Fitting a minibinder to an Arenibacter BLUF domain-containing protein

The site on this target, a BLUF domain-containing protein from Arenibacter, posed a mixed chemical problem. Leucines and aromatic rings lay among charged groups, amides and strand backbone, so a binder had to cover greasy surface while giving nearby polar atoms partners to replace water.

The target sequence was: MYQLSYQSTATHGISPDDIQTILQTARARNKEIGITGCLVFHNSCFIQIVEGKKKQVKSLFQDIKRDSRHNNIRLLWEGKFEERSFNDWCMGYFDSTNEGRDGENIKAFEQNLMLLSELSDTTSATLRIFWVGVGKLLKEKGC

The 78-residue starting binder was: MKINVKIKKTKKGRPVLLIEVSDDEGNALPFAFKSEKMVLEKKDWMIKQLKKLKDYKEKKVDKAIKKGLKLLRKALKQ

In silico complex, binder last:
Amino acid sequence: MYQLSYQSTATHGISPDDIQTILQTARARNKEIGITGCLVFHNSCFIQIVEGKKKQVKSLFQDIKRDSRHNNIRLLWEGKFEERSFNDWCMGYFDSTNEGRDGENIKAFEQNLMLLSELSDTTSATLRIFWVGVGKLLKEKGC
Amino acid sequence: MKINVKIKKTKKGRPVLLIEVSDDEGNALPFAFKSEKMVLEKKDWMIKQLKKLKDYKEKKVDKAIKKGLKLLRKALKQ
């Protein structure tokens, strides 16, 4: 099993419809090629972890790097891992965009991700680095 | 809709309620709570997220929340 995590900046003017299109395509492809993972979108930043067969994960990352809907792509970590961290998750997704006008919903969103990051398992460096990155994204005002 | 309810501990040893919800389309949403107060405060937000799933089942979610509160109360008594 192989895992990869990266961070990127959303292209200016990305819309909620653009994000839903990304998710639809990702979920369909991930189910077909056996990729699981989690995507967080907050403050115009993407942070993602993907896992699956090494060939499929590395091929997917090349497609991600070519995607014009974001830039400043930074690999956080990658490596082998024995078992999936995101069973049955073709792509879990957390997004503050739908919560941005409601202070209570933003607070709930942030509390949820922060607490999930505190539960991170130490079985893989990639998973830990992903959740640390999420925690930093929630506390800081940018990528 | 599949719901898994369990208690996990943070690195500092604090008990946290984890409710993991998934569907057949590959959507998966984990929710974490460290207190009964947090469950009550986040419940509506959690339900709003879960209603986005095609197979949302209100009674199943209500049952999971009740089970989760019971487990969390036990874990916090220690």

Nothing was measured in the laboratory; all structures and binding effects were computed predictions.

The starting binder laid its third strand against target W89, F94, N112, L115 and L116, while its helix reached target E99, N105, A108 and F109. Each mutant was made from the best binder so far, the incumbent, and judged against it.

The first edit was W45->M, at a helix tryptophan that rested on target N105, A108, F109 and N112. After this edit, the binder was predicted to bind more loosely. Methionine lost touch with target N105, probably because a thin, flexible chain could not cover the patch as a broad ring did.

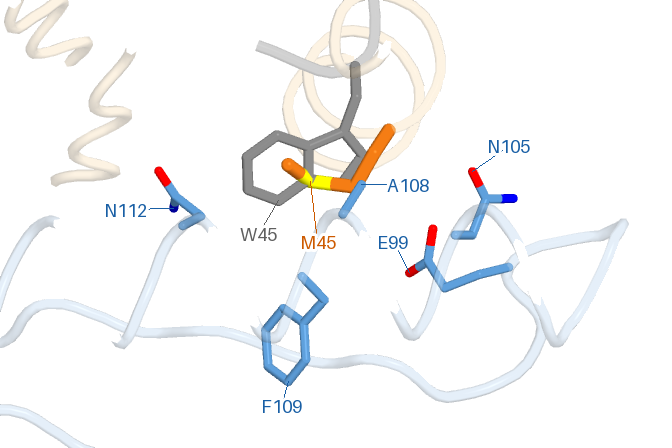
W45->M near target N105, A108, F109 and N112, with the old side chain gray, the new one orange and target residues blue. Only one of the repeated predictions is pictured each time, with dashes for its possible hydrogen bonds; the text goes by what most predictions agree on, which may be fewer bonds.

P30->F/A32->L altered the third strand, where proline touched target W89, F94 and L116, and alanine touched target L115 and L116. With this pair, the modelled association deteriorated. Leucine reached target L119, but phenylalanine lost target W89, and binder V16 slipped off target L115. The added bulk may have shifted the fit, though neither edit could be blamed alone.

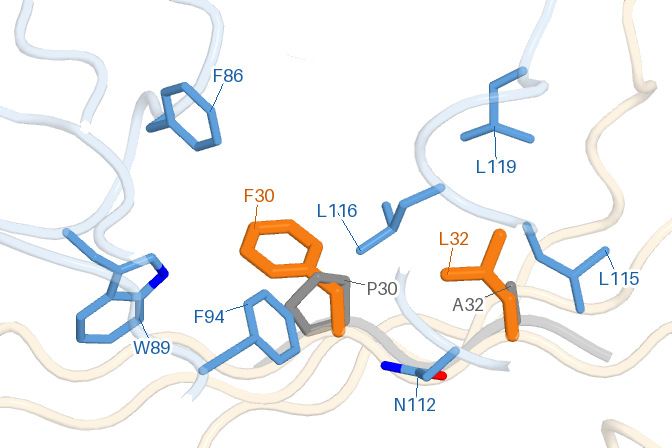
P30->F/A32->L among target W89, F94, L115, L116 and L119.

Q49->K replaced a helix glutamine hydrogen-bonded to target E99. Compared with the incumbent, it produced about equivalent predicted binding and was not kept. Lysine formed a salt bridge with that glutamate, and binder K9 and K11 gained backbone hydrogen bonds to target S120 and E118. The cost of stripping water from charges may have offset these gains.

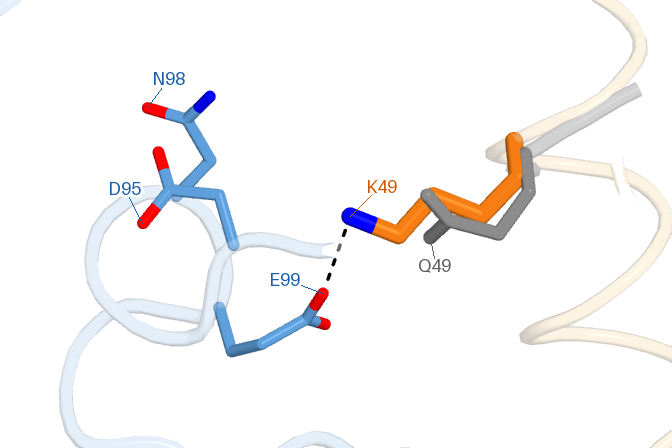
Q49->K beside target D95, N98 and E99.

W45->L returned to the tryptophan covering target N105, A108, F109 and N112. Afterward, the binder was expected to bind more loosely. Leucine touched only target N105, and binder K42 and Q49 lost their hydrogen bonds to the target. As with methionine, being hydrophobic was apparently insufficient without the ring's breadth.

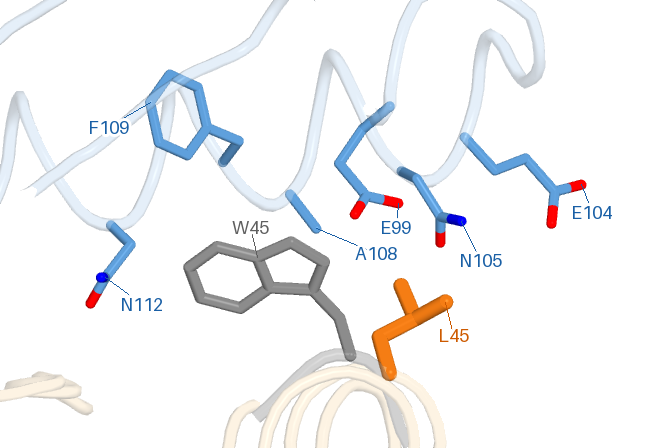
W45->L near target N105, A108, F109 and N112.

P30->A/K34->P changed the strand proline lying on target W89, F94 and L116, and a loop lysine lying on target L115. With these edits, the predicted association improved, and this mutant became the incumbent. Alanine gave up target F94, the new proline kept target L115, and binder K42 left target N112. Binder A28 gained a backbone hydrogen bond with target Y93. Easier strand pairing or a stiffer loop might have helped, but the edits were not tested separately.

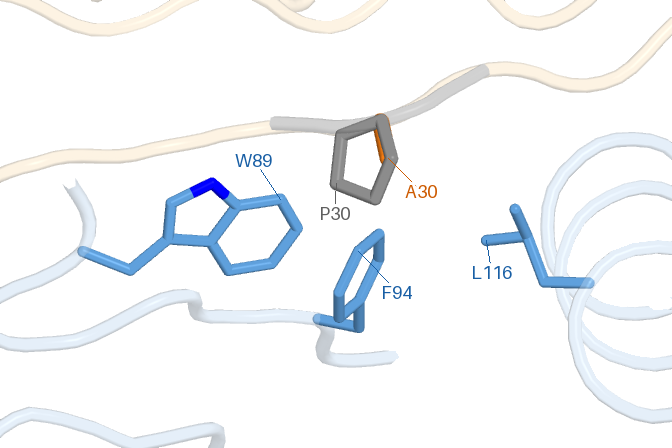
P30->A beside target W89, F94 and L116.

V16->L enlarged a second-strand residue nestled against target L115 and L119. Relative to the new incumbent, computed binding was about equivalent, so valine stayed. Leucine retained both partners, suggesting room for either aliphatic side chain.

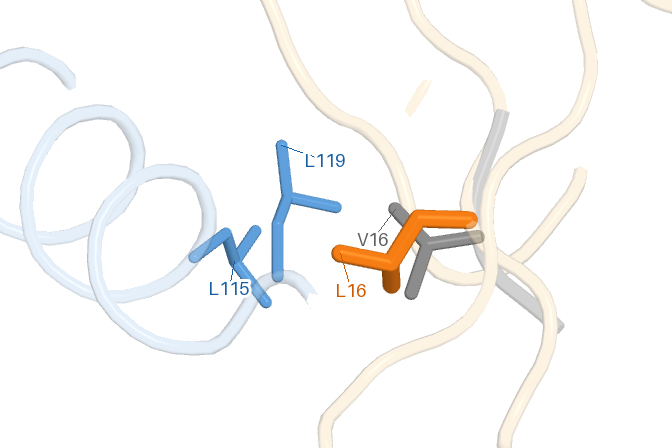
V16->L beside target L115 and L119.

A32->F replaced the alanine whose methyl met target L115 and L116 and whose backbone hydrogen-bonded to target N112. After the edit, the binder was predicted to bind far more loosely. No reliable bound arrangement emerged, so new contacts could not be assigned. The ring probably lacked room where the strand approached the target helix.

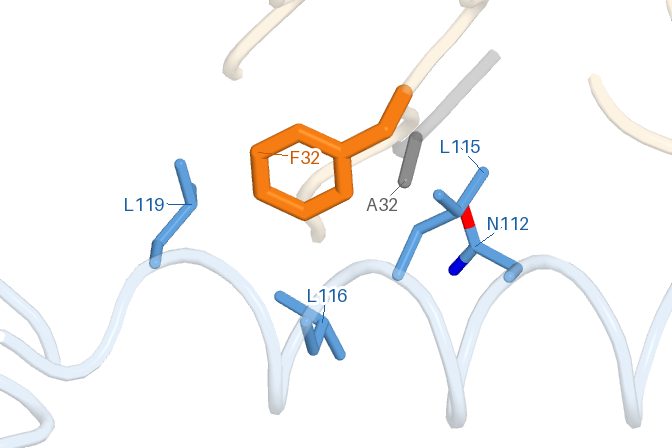
A32->F with target N112, L115, L116 and L119.

L18->Q/A30->P changed a second-strand leucine that grazed target L116 and L119, and the alanine resting on target W89 and L116. With both edits, the modelled association deteriorated. Glutamine remained marginal and proline regained target F94, but backbone bonds from binder G26 and A28 to target M91 and Y93 vanished. Binder E20 also neared the like-charged target D88. Proline may have hindered strand pairing, although the polar glutamine could have contributed.

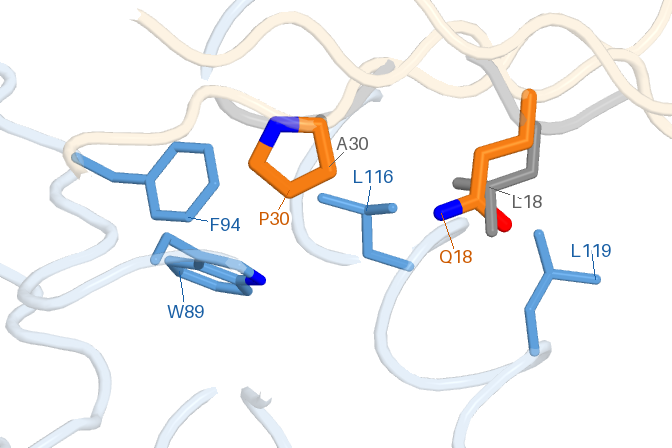
L18->Q/A30->P near target W89, F94, L116 and L119.

K9->R exchanged a first-strand lysine that only brushed target L119. Against the incumbent, it produced similar predicted binding and was dropped. Arginine was just as peripheral and carried the same charge, which probably left little to change.

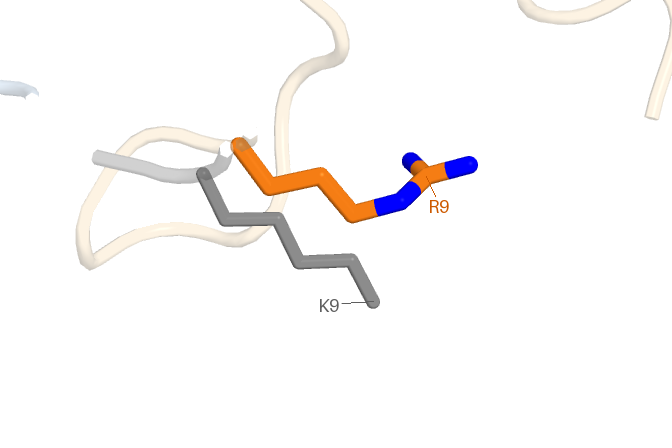
K9->R, with no target residue close enough to draw.

R14->K shortened a second-strand arginine in glancing contact with target E118. After this swap, the binder was expected to bind much as before, and arginine stayed. Lysine made no lasting target contact, suggesting that the original one had mattered little.

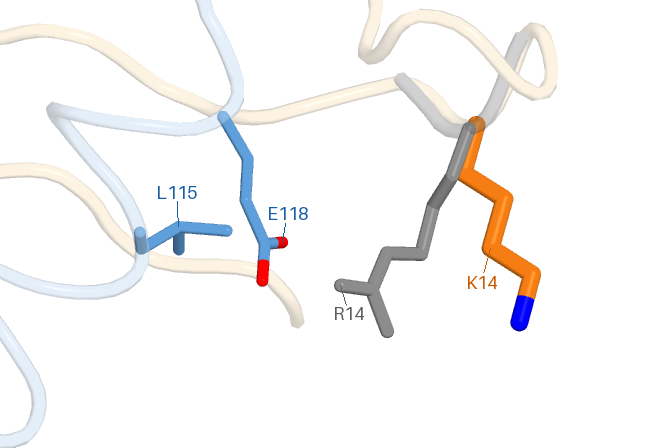
R14->K near target L115 and E118.

E25->K reversed the charge of a loop residue that skimmed target R27. With this edit, the computed association held, leaving the incumbent unchanged. Lysine also only skimmed that arginine, perhaps too remotely for charge to matter. Elsewhere, binder K11 met target T122, while binder G26 lost a backbone bond to target C90.

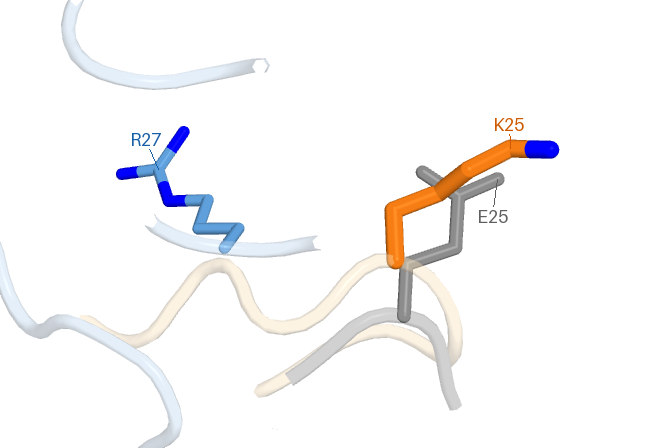
E25->K beside target R27.

A32->Y/K52->R changed the alanine against target N112, L115 and L116, and a helix lysine without a regular target partner. Compared with the incumbent, the pair produced far looser predicted binding. The binder could not be placed with confidence. The parallel with phenylalanine suggested crowding at binder position 32, though arginine's part remained unresolved.

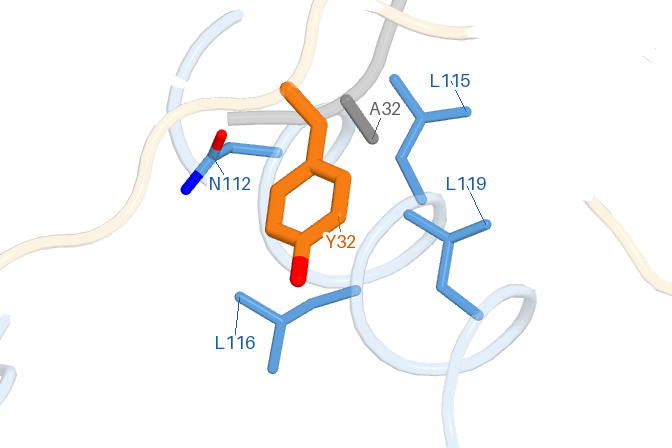
A32->Y with target N112, L115, L116 and L119.

K8->Y replaced a first-strand lysine that lay along target L119 and formed a salt bridge with target D121. Afterward, the binder was predicted to bind more loosely. Tyrosine kept the leucine contact but lost the bridge, and binder V16 left target L115. Lysine's greasy stem and charged tip apparently suited this mixed spot better.

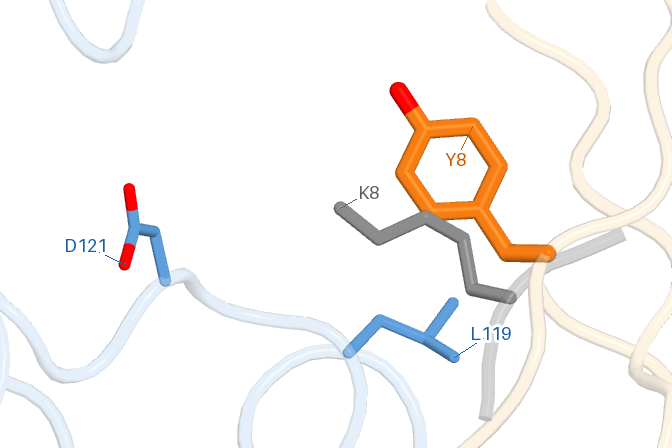
K8->Y beside target L119 and D121.

A30->H enlarged the alanine facing target W89 and L116. With histidine there, the modelled association deteriorated. It added a hydrogen bond to target W89, but binder K2 lost its salt bridge to target D88, and binder A28 its backbone bond to target Y93. Like proline, histidine may have disturbed the neighbouring strand pairing.

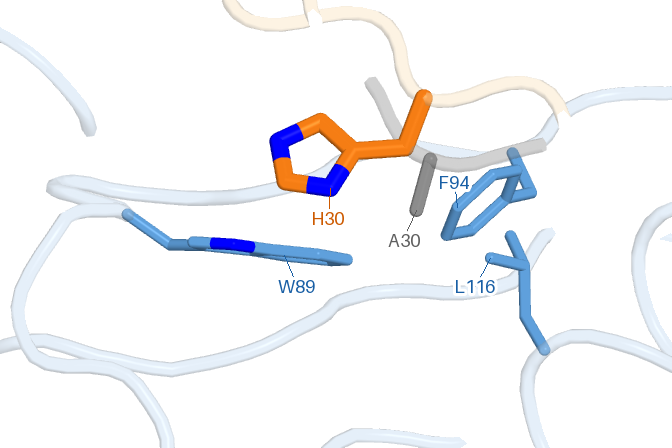
A30->H beside target W89, F94 and L116.

K42->R changed a helix lysine that now hydrogen-bonded to target Q111. Set against the incumbent, it produced tighter predicted binding and was carried forward. Arginine kept that bond and also leaned on target A108, while binder E20 settled against target W89. Its longer reach and flat guanidinium group plausibly allowed packing and hydrogen bonding together.

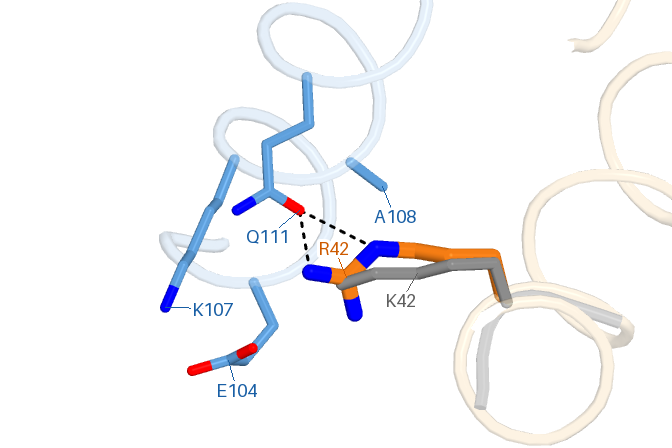
K42->R near target A108 and Q111.

R14->E reversed the charge of the second-strand arginine, which had no persistent target contact in this incumbent. After the edit, the binder was expected to bind about as before, and the mutant was set aside. Glutamate found no partner either, consistent with a position outside the working interface.

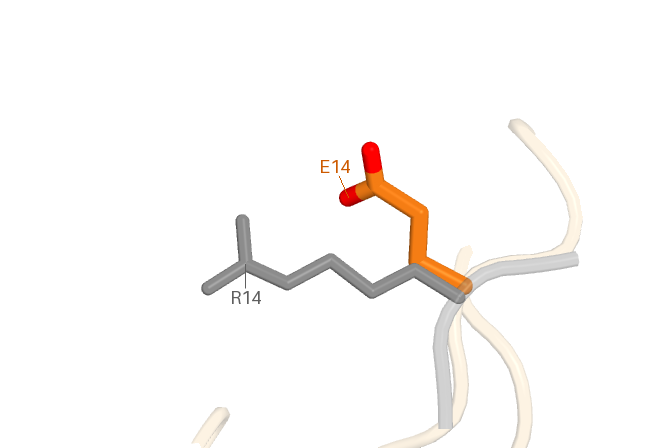
R14->E, with no target residue near enough to show.

F33->R replaced a third-strand phenylalanine that scarcely reached target L115. With arginine there, the predicted association deteriorated sharply. The binder docked differently, with the arginine hydrogen-bonding to the backbone of target S85 and, through its own backbone, to target T122. The ring's faint target contact did not explain so large a loss; it may have supported the binder's own fold.

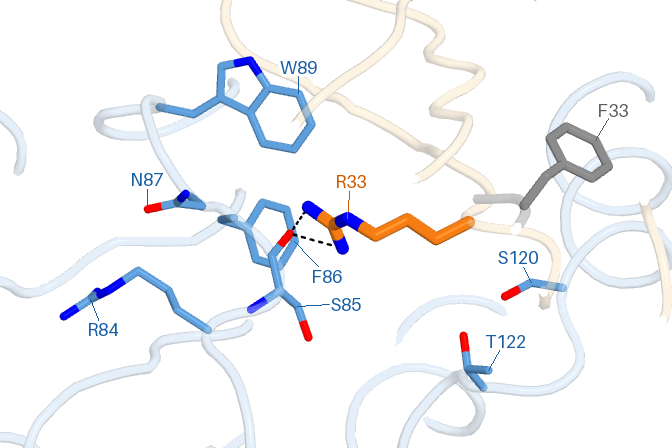
F33->R near target S85 and T122, with the old binder laid onto the new pose.

E20->N/F33->K changed the second-strand glutamate resting on target W89 and the same phenylalanine near target L115. Compared with the incumbent, the pair produced far looser computed binding. No trustworthy complex was obtained. Trading that ring for a charge was again a plausible cause, although asparagine's effect could not be separated.

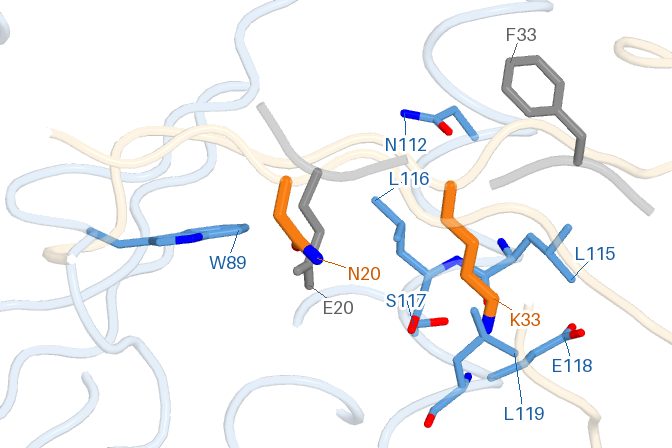
E20->N/F33->K near target W89, L115 and L116, with the mutant laid onto the earlier design's pose.

A28->G trimmed a third-strand alanine that touched target W89 and paired with the backbone of target M91 and Y93. After this edit, the binder was predicted to bind tighter, and it became the incumbent. Glycine kept only the bond to target Y93. Binder E20 left target W89, while the backbone of binder V21 gained a hydrogen bond to it. Removing the methyl may have let that tryptophan settle differently, though the contacts did not fully explain the gain.

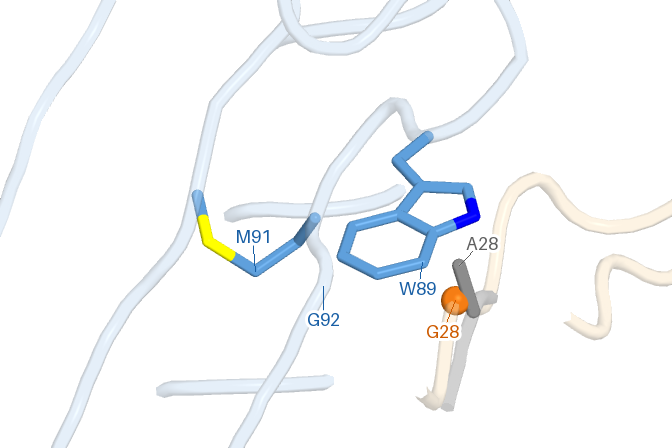
A28->G beside target W89, M91 and G92.

The best design overall carried A28->G/P30->A/K34->P/K42->R and was predicted to bind far better than the start, with a confidently modelled interface. Its sequence was: MKINVKIKKTKKGRPVLLIEVSDDEGNGLAFAFPSEKMVLERKDWMIKQLKKLKDYKEKKVDKAIKKGLKLLRKALKQ

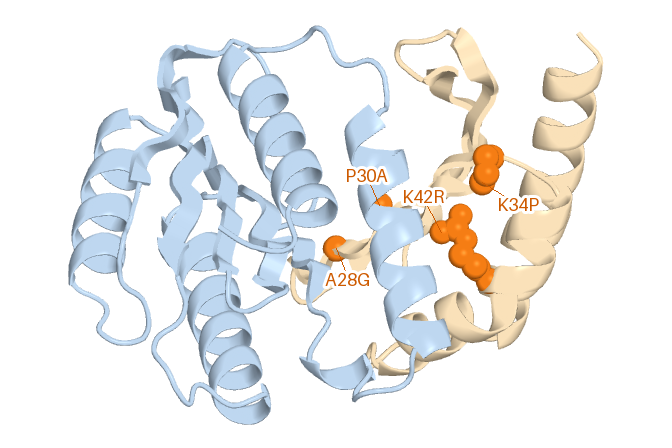
The final complex, with the target pale blue, the binder pale orange and side chains that differ from the start as orange spheres.

Taken together, the predictions favored a binder whose third strand lay close to the target, pairing its backbone with target C90, M91 and Y93 and hydrogen-bonding to target N112. Small residues suited that strand: binder G28, A30 and A32, with P34 in the following loop. Large side chains suited the helix, where binder W45 spread across target N105, A108, F109 and N112, R42 reached target A108, and Q49 donated a hydrogen bond to target E99. Near target L115 and L119, the predictions favored an aliphatic residue at binder position 16 and lysine at 8, while swaps among charged residues at binder positions 9, 14 and 25 made little difference. They disfavored bulk at binder positions 30 and 32, especially rings at 32, along with smaller replacements for binder W45 and a positive charge in place of binder F33.